A lysine on a helix of HypA, an archaeal nickel metallochaperone for hydrogenase maturation, offers a binder both a positive tip to pair with and a hydrocarbon stem to lean against. HypA is the target here, and the binder is a 72-residue miniprotein. All structures and binding effects below are computed predictions, not experimental findings.

The target sequence is: MHEQIIAQQILKQVEIVEKEKKKKVKSITVEVGDVAHLPLEEMEATLKAMVKYKVIMLAKKAKVQCGCGFVGEPKIIHKGHDSTLFECPKCSLPMPKILDGHDIILKEVTV

The starting binder is: GHKISLEVRMRPEPNPSGNSYSRVPDIRIEDPDEDEEEVREFGRRFAEAMKEMFADDPEAIRSLDEYLEELQ

The two are predicted to dock like this:
Amino acid sequence: MHEQIIAQQILKQVEIVEKEKKKKVKSITVEVGDVAHLPLEEMEATLKAMVKYKVIMLAKKAKVQCGCGFVGEPKIIHKGHDSTLFECPKCSLPMPKILDGHDIILKEVTV
Amino acid sequence: GHKISLEVRMRPEPNPSGNSYSRVPDIRIEDPDEDEEEVREFGRRFAEAMKEMFADDPEAIRSLDEYLEELQ
């Protein structure tokens, strides 16, 4: 469900590129952050089911800032459809502040 | 093929208490086969089309307007 809504938004962006460049899409590249609200594998499956052109997936490592002073990659506990559970690897505080890696990004369209 | 580099970020808010910080699309467009003015015009048209697509999302509209202002 969540994947389908995000996929539709990505494909509308791709349609804008296709319309404005007046060329057929050959491939798209989508980056999914490690602490984004959906797993990369599910995003990939959803996109591939919706289009005939090549879909390339990239993972982006998350970065968090914890009140204990840690800044860096969190420990990922669980990835679900609607949430990712993570914690500070230093002090185990759950859900520290996210600095990066919570986005889903259309990175490239090849026409 | 012709490659167009974009960085249109999607950051949906999961709920009011989530770790989502904003729904601000950060748009960067690079197209090595076009000159700087052509890329800027494409970016303007792209952002205008996105404003129509996301017309009922005020945060997205605000971010798209900021991008359009940077292009001027």

That lysine is target K21, which meets binder I4, F42, D31 and E34. The binder's first two strands run along target residues 102 to 111, while its first helix lies against the target helix from Q9 to K21. Each trial alters the current lead, meaning the best design so far.

Does S5->R/P12->Y improve or worsen binding to the target? It improves predicted binding, and this design becomes the current lead. Binder S5 only grazes the target, whereas the longer, positive arginine forms a salt bridge with target E108. Binder Y12 keeps the proline's contact with target I6, adds target I104 and hydrogen bonds to target Q9. Either substitution could account for the gain.

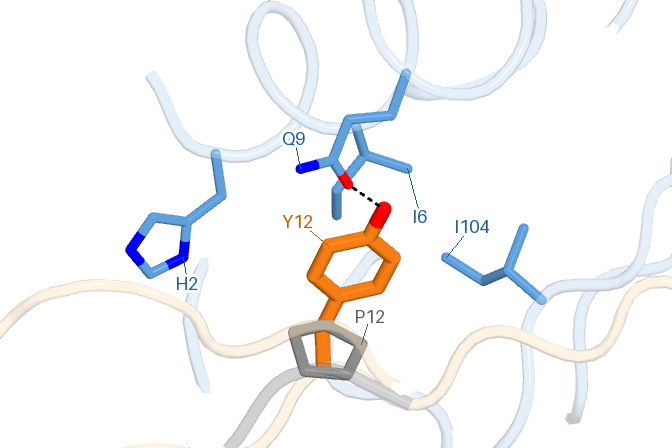
P12->Y is shown with the old side chain in gray, the new one in orange, and target H2, I6, Q9 and I104 in blue. In every panel, a dashed line is a polar contact in that particular model; the description keeps to bonds found in a majority of the models.

Does V8->F improve binding? No, the prediction is weaker binding. Both side chains touch target Q13, but with phenylalanine the backbone hydrogen bond to target L106 disappears. Valine is compact and well suited to strands, so the bulky ring may be prying the two backbones apart.

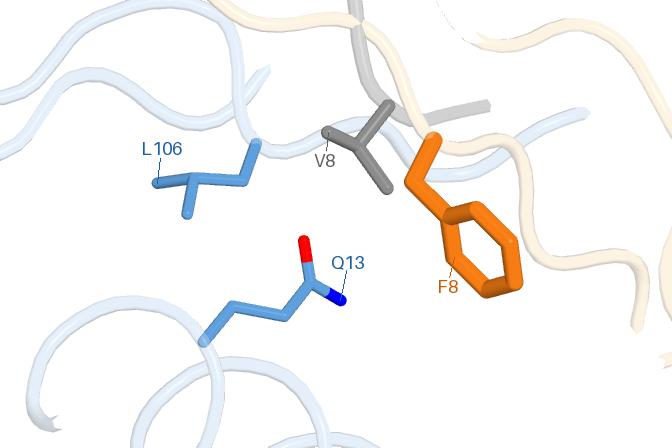
V8->F is shown with target Q13 and L106.

Could Y12->P/M53->E weaken the interaction? Yes, it is expected to. Binder P12 touches target H102 in place of the tyrosine's partners, target I6, Q9 and I104, and binder V8 and M10 lose their backbone hydrogen bonds to the target. Binder E53 rests against target K12, as methionine does. The looser strand pairing suggests that the tyrosine matters, though the glutamate may contribute too.

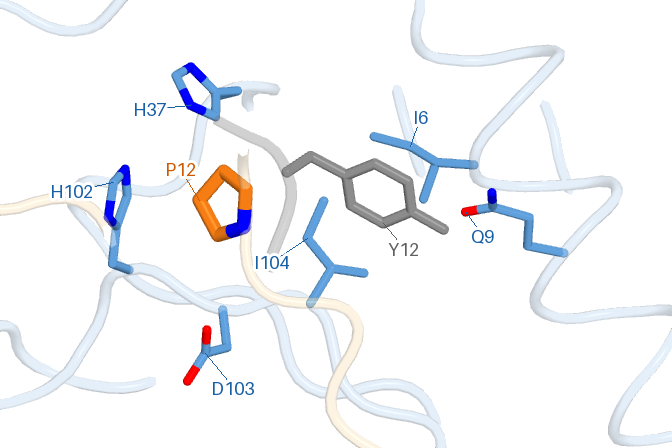
Y12->P is shown among target I6, Q9, H37, H102, D103 and I104.

Would dropping L6->V/M53->Q mean missing a better binder? No, modelled binding is about the same, and the current lead stays. The shorter binder V6 keeps the backbone hydrogen bond to target K107 but no longer reaches target L106. Binder Q53 still touches target K12 and adds a hydrogen bond to the backbone of target Q9. A loss and a gain may cancel, or neither may matter much.

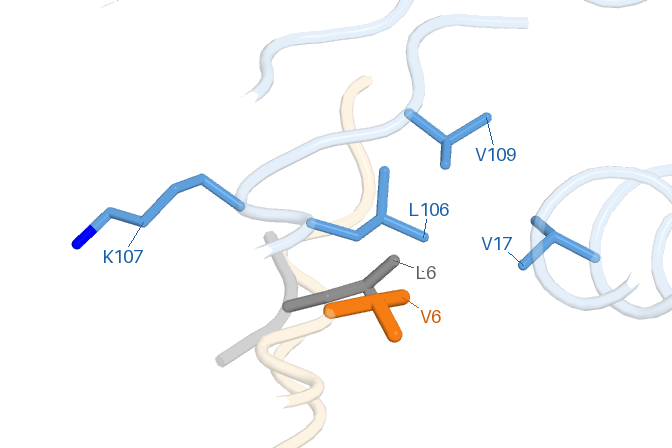
L6->V is shown with target V17, L106, K107 and V109.

Is binding better or worse with I4->R? It is predicted to be far worse. Binder I4, in the first strand, nestles against target K21 and V111. Arginine preserves the backbone hydrogen bond to target V109, but gives up target V111 and brings a positive charge close to the lysine. Repulsion and lost hydrophobic packing probably act together.

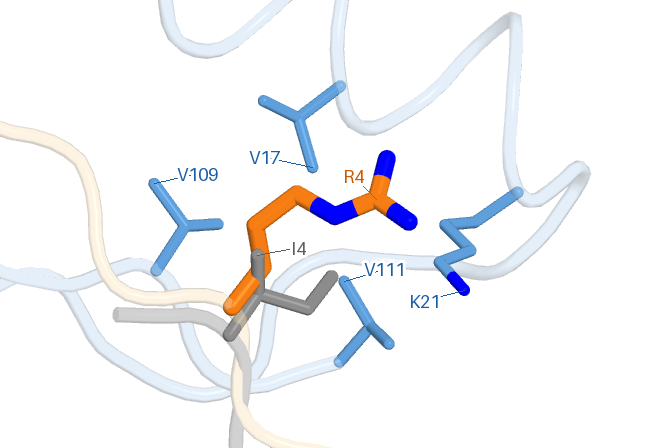
I4->R is shown with target V17, K21, V109 and V111.

Does R9->L/M10->Q/F46->R improve binding? No, computed binding is far worse, and the binder cannot be placed reliably. In the current lead, binder R9 forms a salt bridge with target D103, binder M10 touches target I10, and binder F46 covers target Q13, I16 and V17. Removing a charge pair while making hydrophobic positions polar plausibly undermines both the strand and the helix contacts, but the effects cannot be separated.

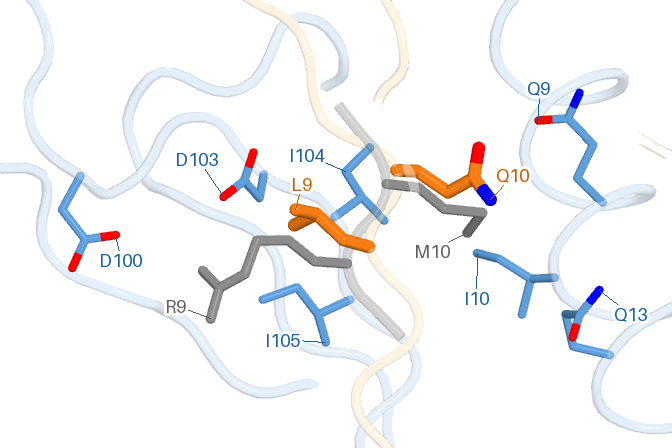
R9->L/M10->Q is shown with target Q9, I10, Q13, D103, I104 and I105.

Could K3->H/V8->F weaken the interaction with the target? Yes, it weakens it in the model. Binder H3 hydrogen bonds to target T110 but lacks the lysine's contact with target E108, and binder R5 loses its salt bridge to that glutamate. Binder F8 again lacks the backbone hydrogen bond to target L106. Since V8->F is unfavorable alone, the histidine need not be at fault.

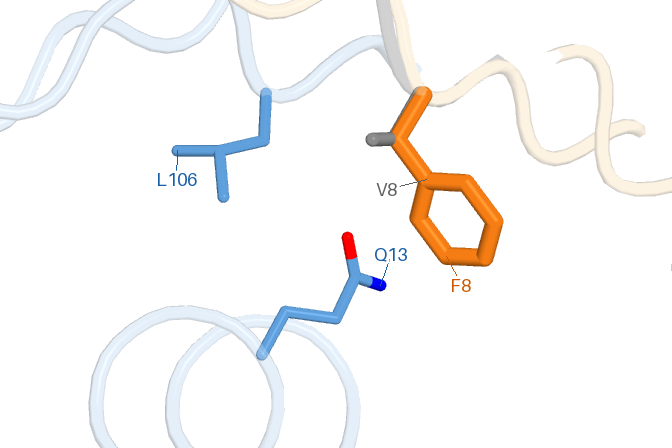
V8->F is shown beside target Q13 and L106.

Would leaving out I4->E/R9->F/M50->W mean missing a better binder? No, predicted binding falls sharply, and no dependable arrangement of the complex emerges. The substitutions put a charge where binder I4 meets target V111, remove the arginine that pairs with target D103, and enlarge a helix residue lying against target Q13. Any of these could be costly.

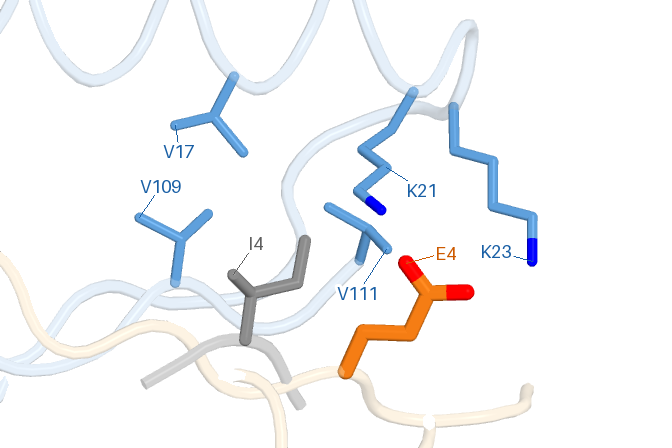
I4->E is overlaid on the earlier design's pose, with target V17, K21, K23, V109 and V111.

Does I4->D/R45->N improve or worsen binding? It greatly worsens predicted binding, leaving the new contacts uncertain. Aspartate is a short, charged replacement for binder I4, and asparagine cannot reproduce the salt bridge from binder R45 to target E20. An acid might seem a natural partner for target K21, yet every design with a charge at binder position 4 fares badly. This suggests a need for hydrophobic packing, although only I4->R is tested alone.

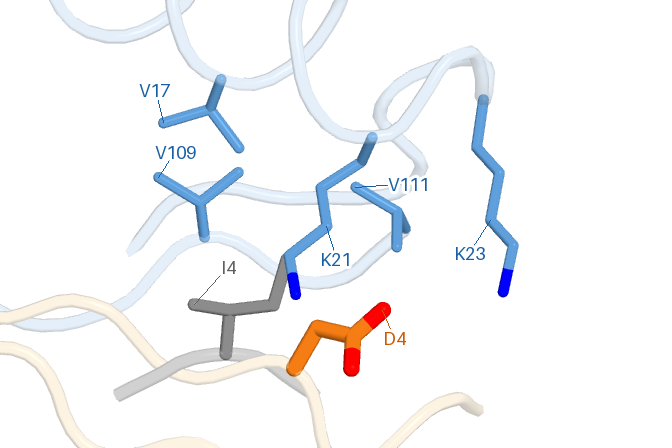
I4->D is shown with target V17, K21, K23, V109 and V111.

Does S20->I improve binding to the target? No, it is computed to be roughly neutral and is not kept. Binder S20 sits in a loop with no lasting target contact, and isoleucine merely brushes target H2. A hydrophobic side chain probably earns little when so little of it is buried.

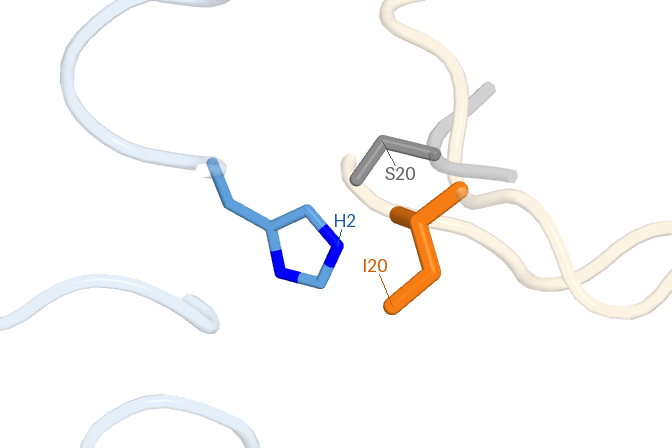
S20->I is shown with target H2.

Could K3->R/L6->P weaken the interaction? Yes, weaker binding is predicted. Binder R3 stays against target E108 but leaves target T110. Binder P6 touches target L106, E108 and V109, yet the backbone hydrogen bond to target K107 is gone, consistent with proline having no amide hydrogen to donate. That loss may outweigh the new contacts, which include a backbone hydrogen bond between binder E7 and target L106, though the trial isolates neither substitution.

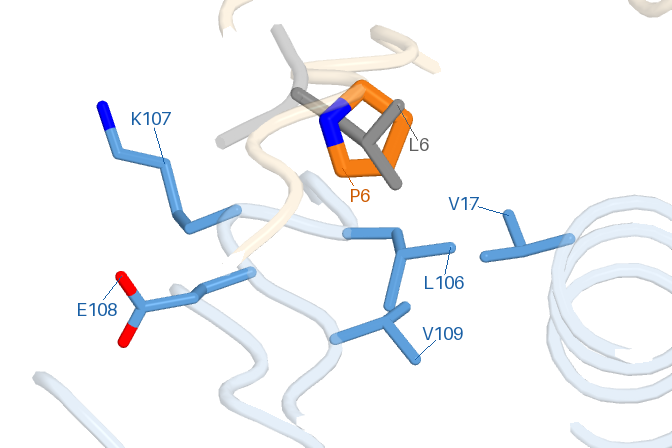
L6->P is shown with target V17, L106, K107, E108 and V109.

Would setting aside L6->D/Y12->V mean losing a better binder? No, binding is expected to be far weaker, and the binder's position becomes uncertain. Aspartate introduces a charge where binder L6 lies against target L106. Valine lacks the reach and the hydroxyl of binder Y12, which engages target I6, Q9 and I104. Both are plausible causes.

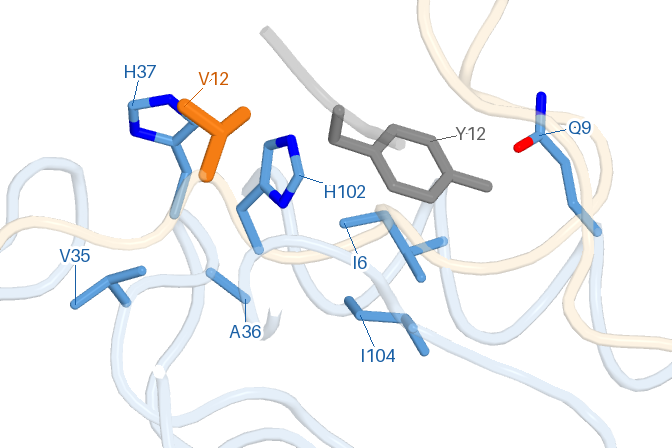
Y12->V is overlaid on the earlier design's pose, with target I6, Q9, H37, H102 and I104.

Is binding better or worse with P25->I? It is predicted to be better, and this design becomes the current lead. Neither residue at this position in the binder's third strand keeps a steady hold on the target, so direct contacts do not explain the gain. Isoleucine suits strands much better than proline does and may support the binder's own fold.

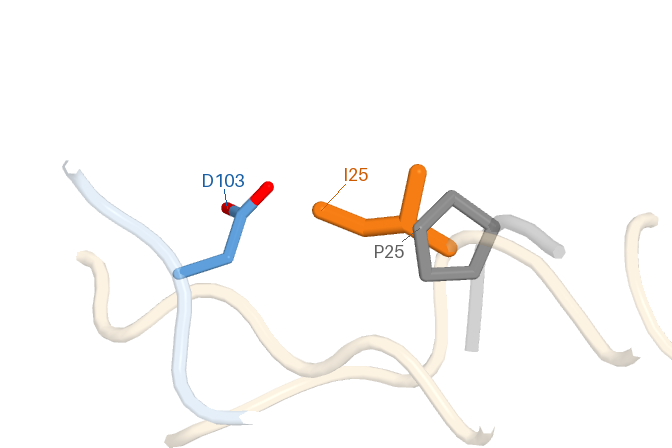
P25->I is shown with target D103.

Does E37->A/M53->Q/S63->N improve binding? Yes, modelled binding improves, and all three substitutions pass into the current lead. Binder M53 leans on target K12, whereas Q53 settles against target Q9, hydrogen bonding to its backbone and to target Q13. An amide suits this polar patch. Binder positions 37 and 63, both in helices, have no steady target contact before or after. Glutamine cannot take sole credit, however, since they may act indirectly and the earlier L6->V/M53->Q trial is neutral.

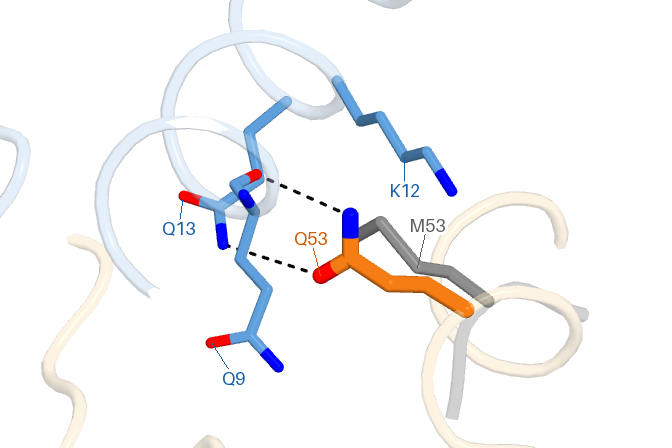
M53->Q is shown with target Q9, K12 and Q13.

Could R9->E weaken the interaction with the target? Yes, the predicted loss is large. Binder R9, in the second strand, lies across target D103 and I105 and forms a salt bridge with the aspartate. Glutamate touches the same residues but sets one negative charge beside another. With no other substitution present, the switch from attraction to repulsion is the likely cause.

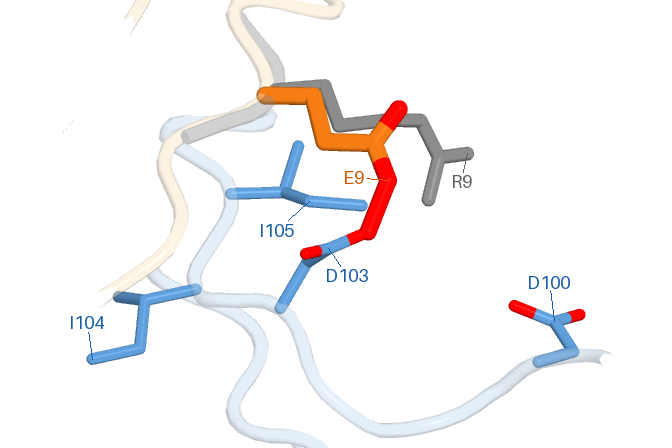
R9->E is shown with target D100, D103, I104 and I105.

Would dropping K3->R/L6->V/R28->Y mean missing a better binder? No, computed binding declines. Binder R3 gains a salt bridge with target E108 as binder R5 loses its own, so the arginines may compete. Binder V6 retains target V17 and the backbone hydrogen bond to target K107, but loses leucine's packing against target L106 and V109. Binder position 28 has no steady target contact either way. The thinner packing may matter, but L6->V also appears in a neutral trial, so the cause remains open.

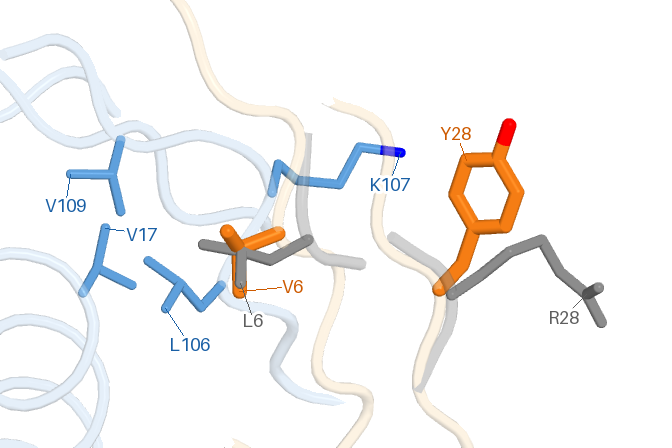
L6->V/R28->Y is shown with target V17, L106, K107 and V109.

The best design overall carries S5->R/P12->Y/P25->I/E37->A/M53->Q/S63->N. It is predicted to bind far better than the starting design, and its interface is modelled with confidence.

Its sequence is: GHKIRLEVRMRYEPNPSGNSYSRVIDIRIEDPDEDEAEVREFGRRFAEAMKEQFADDPEAIRNLDEYLEELQ

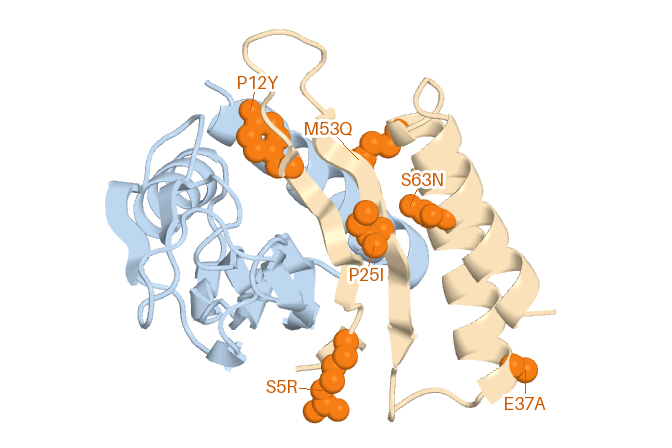
The whole final complex is shown with the target in pale blue, the binder in pale orange, and side chains that differ from the start as orange spheres.

What does this target want from a binder? The predictions favor continuous backbone pairing, with binder residues 2 to 10 hydrogen bonded along target I104 to V111. On this stretch they favor a hydrophobic isoleucine at binder position 4 against target K21 and V111, leucine at 6 against target V17, L106 and V109, and a compact valine at 8. Positive side chains suit the target's acids, most clearly binder R9 at target D103, and probably binder R5 at target E108. A large aromatic appears to suit binder position 12, where the final tyrosine meets target H2, I6, H37 and L38.

Against the target helix, the favored design sets hydrophobic binder F42 and F46 on target V17, binder R45 beside target E20, binder D31 and E34 beside target K21, and polar binder Q53 at target Q9 and Q13, though none of these is tested alone. Within the binder, isoleucine is preferred over proline at position 25. The predictions argue against a charge at binder position 4, a bulky ring at 8 and an acid at 9, and, less certainly, against proline or aspartate at 6 and a small side chain at 12.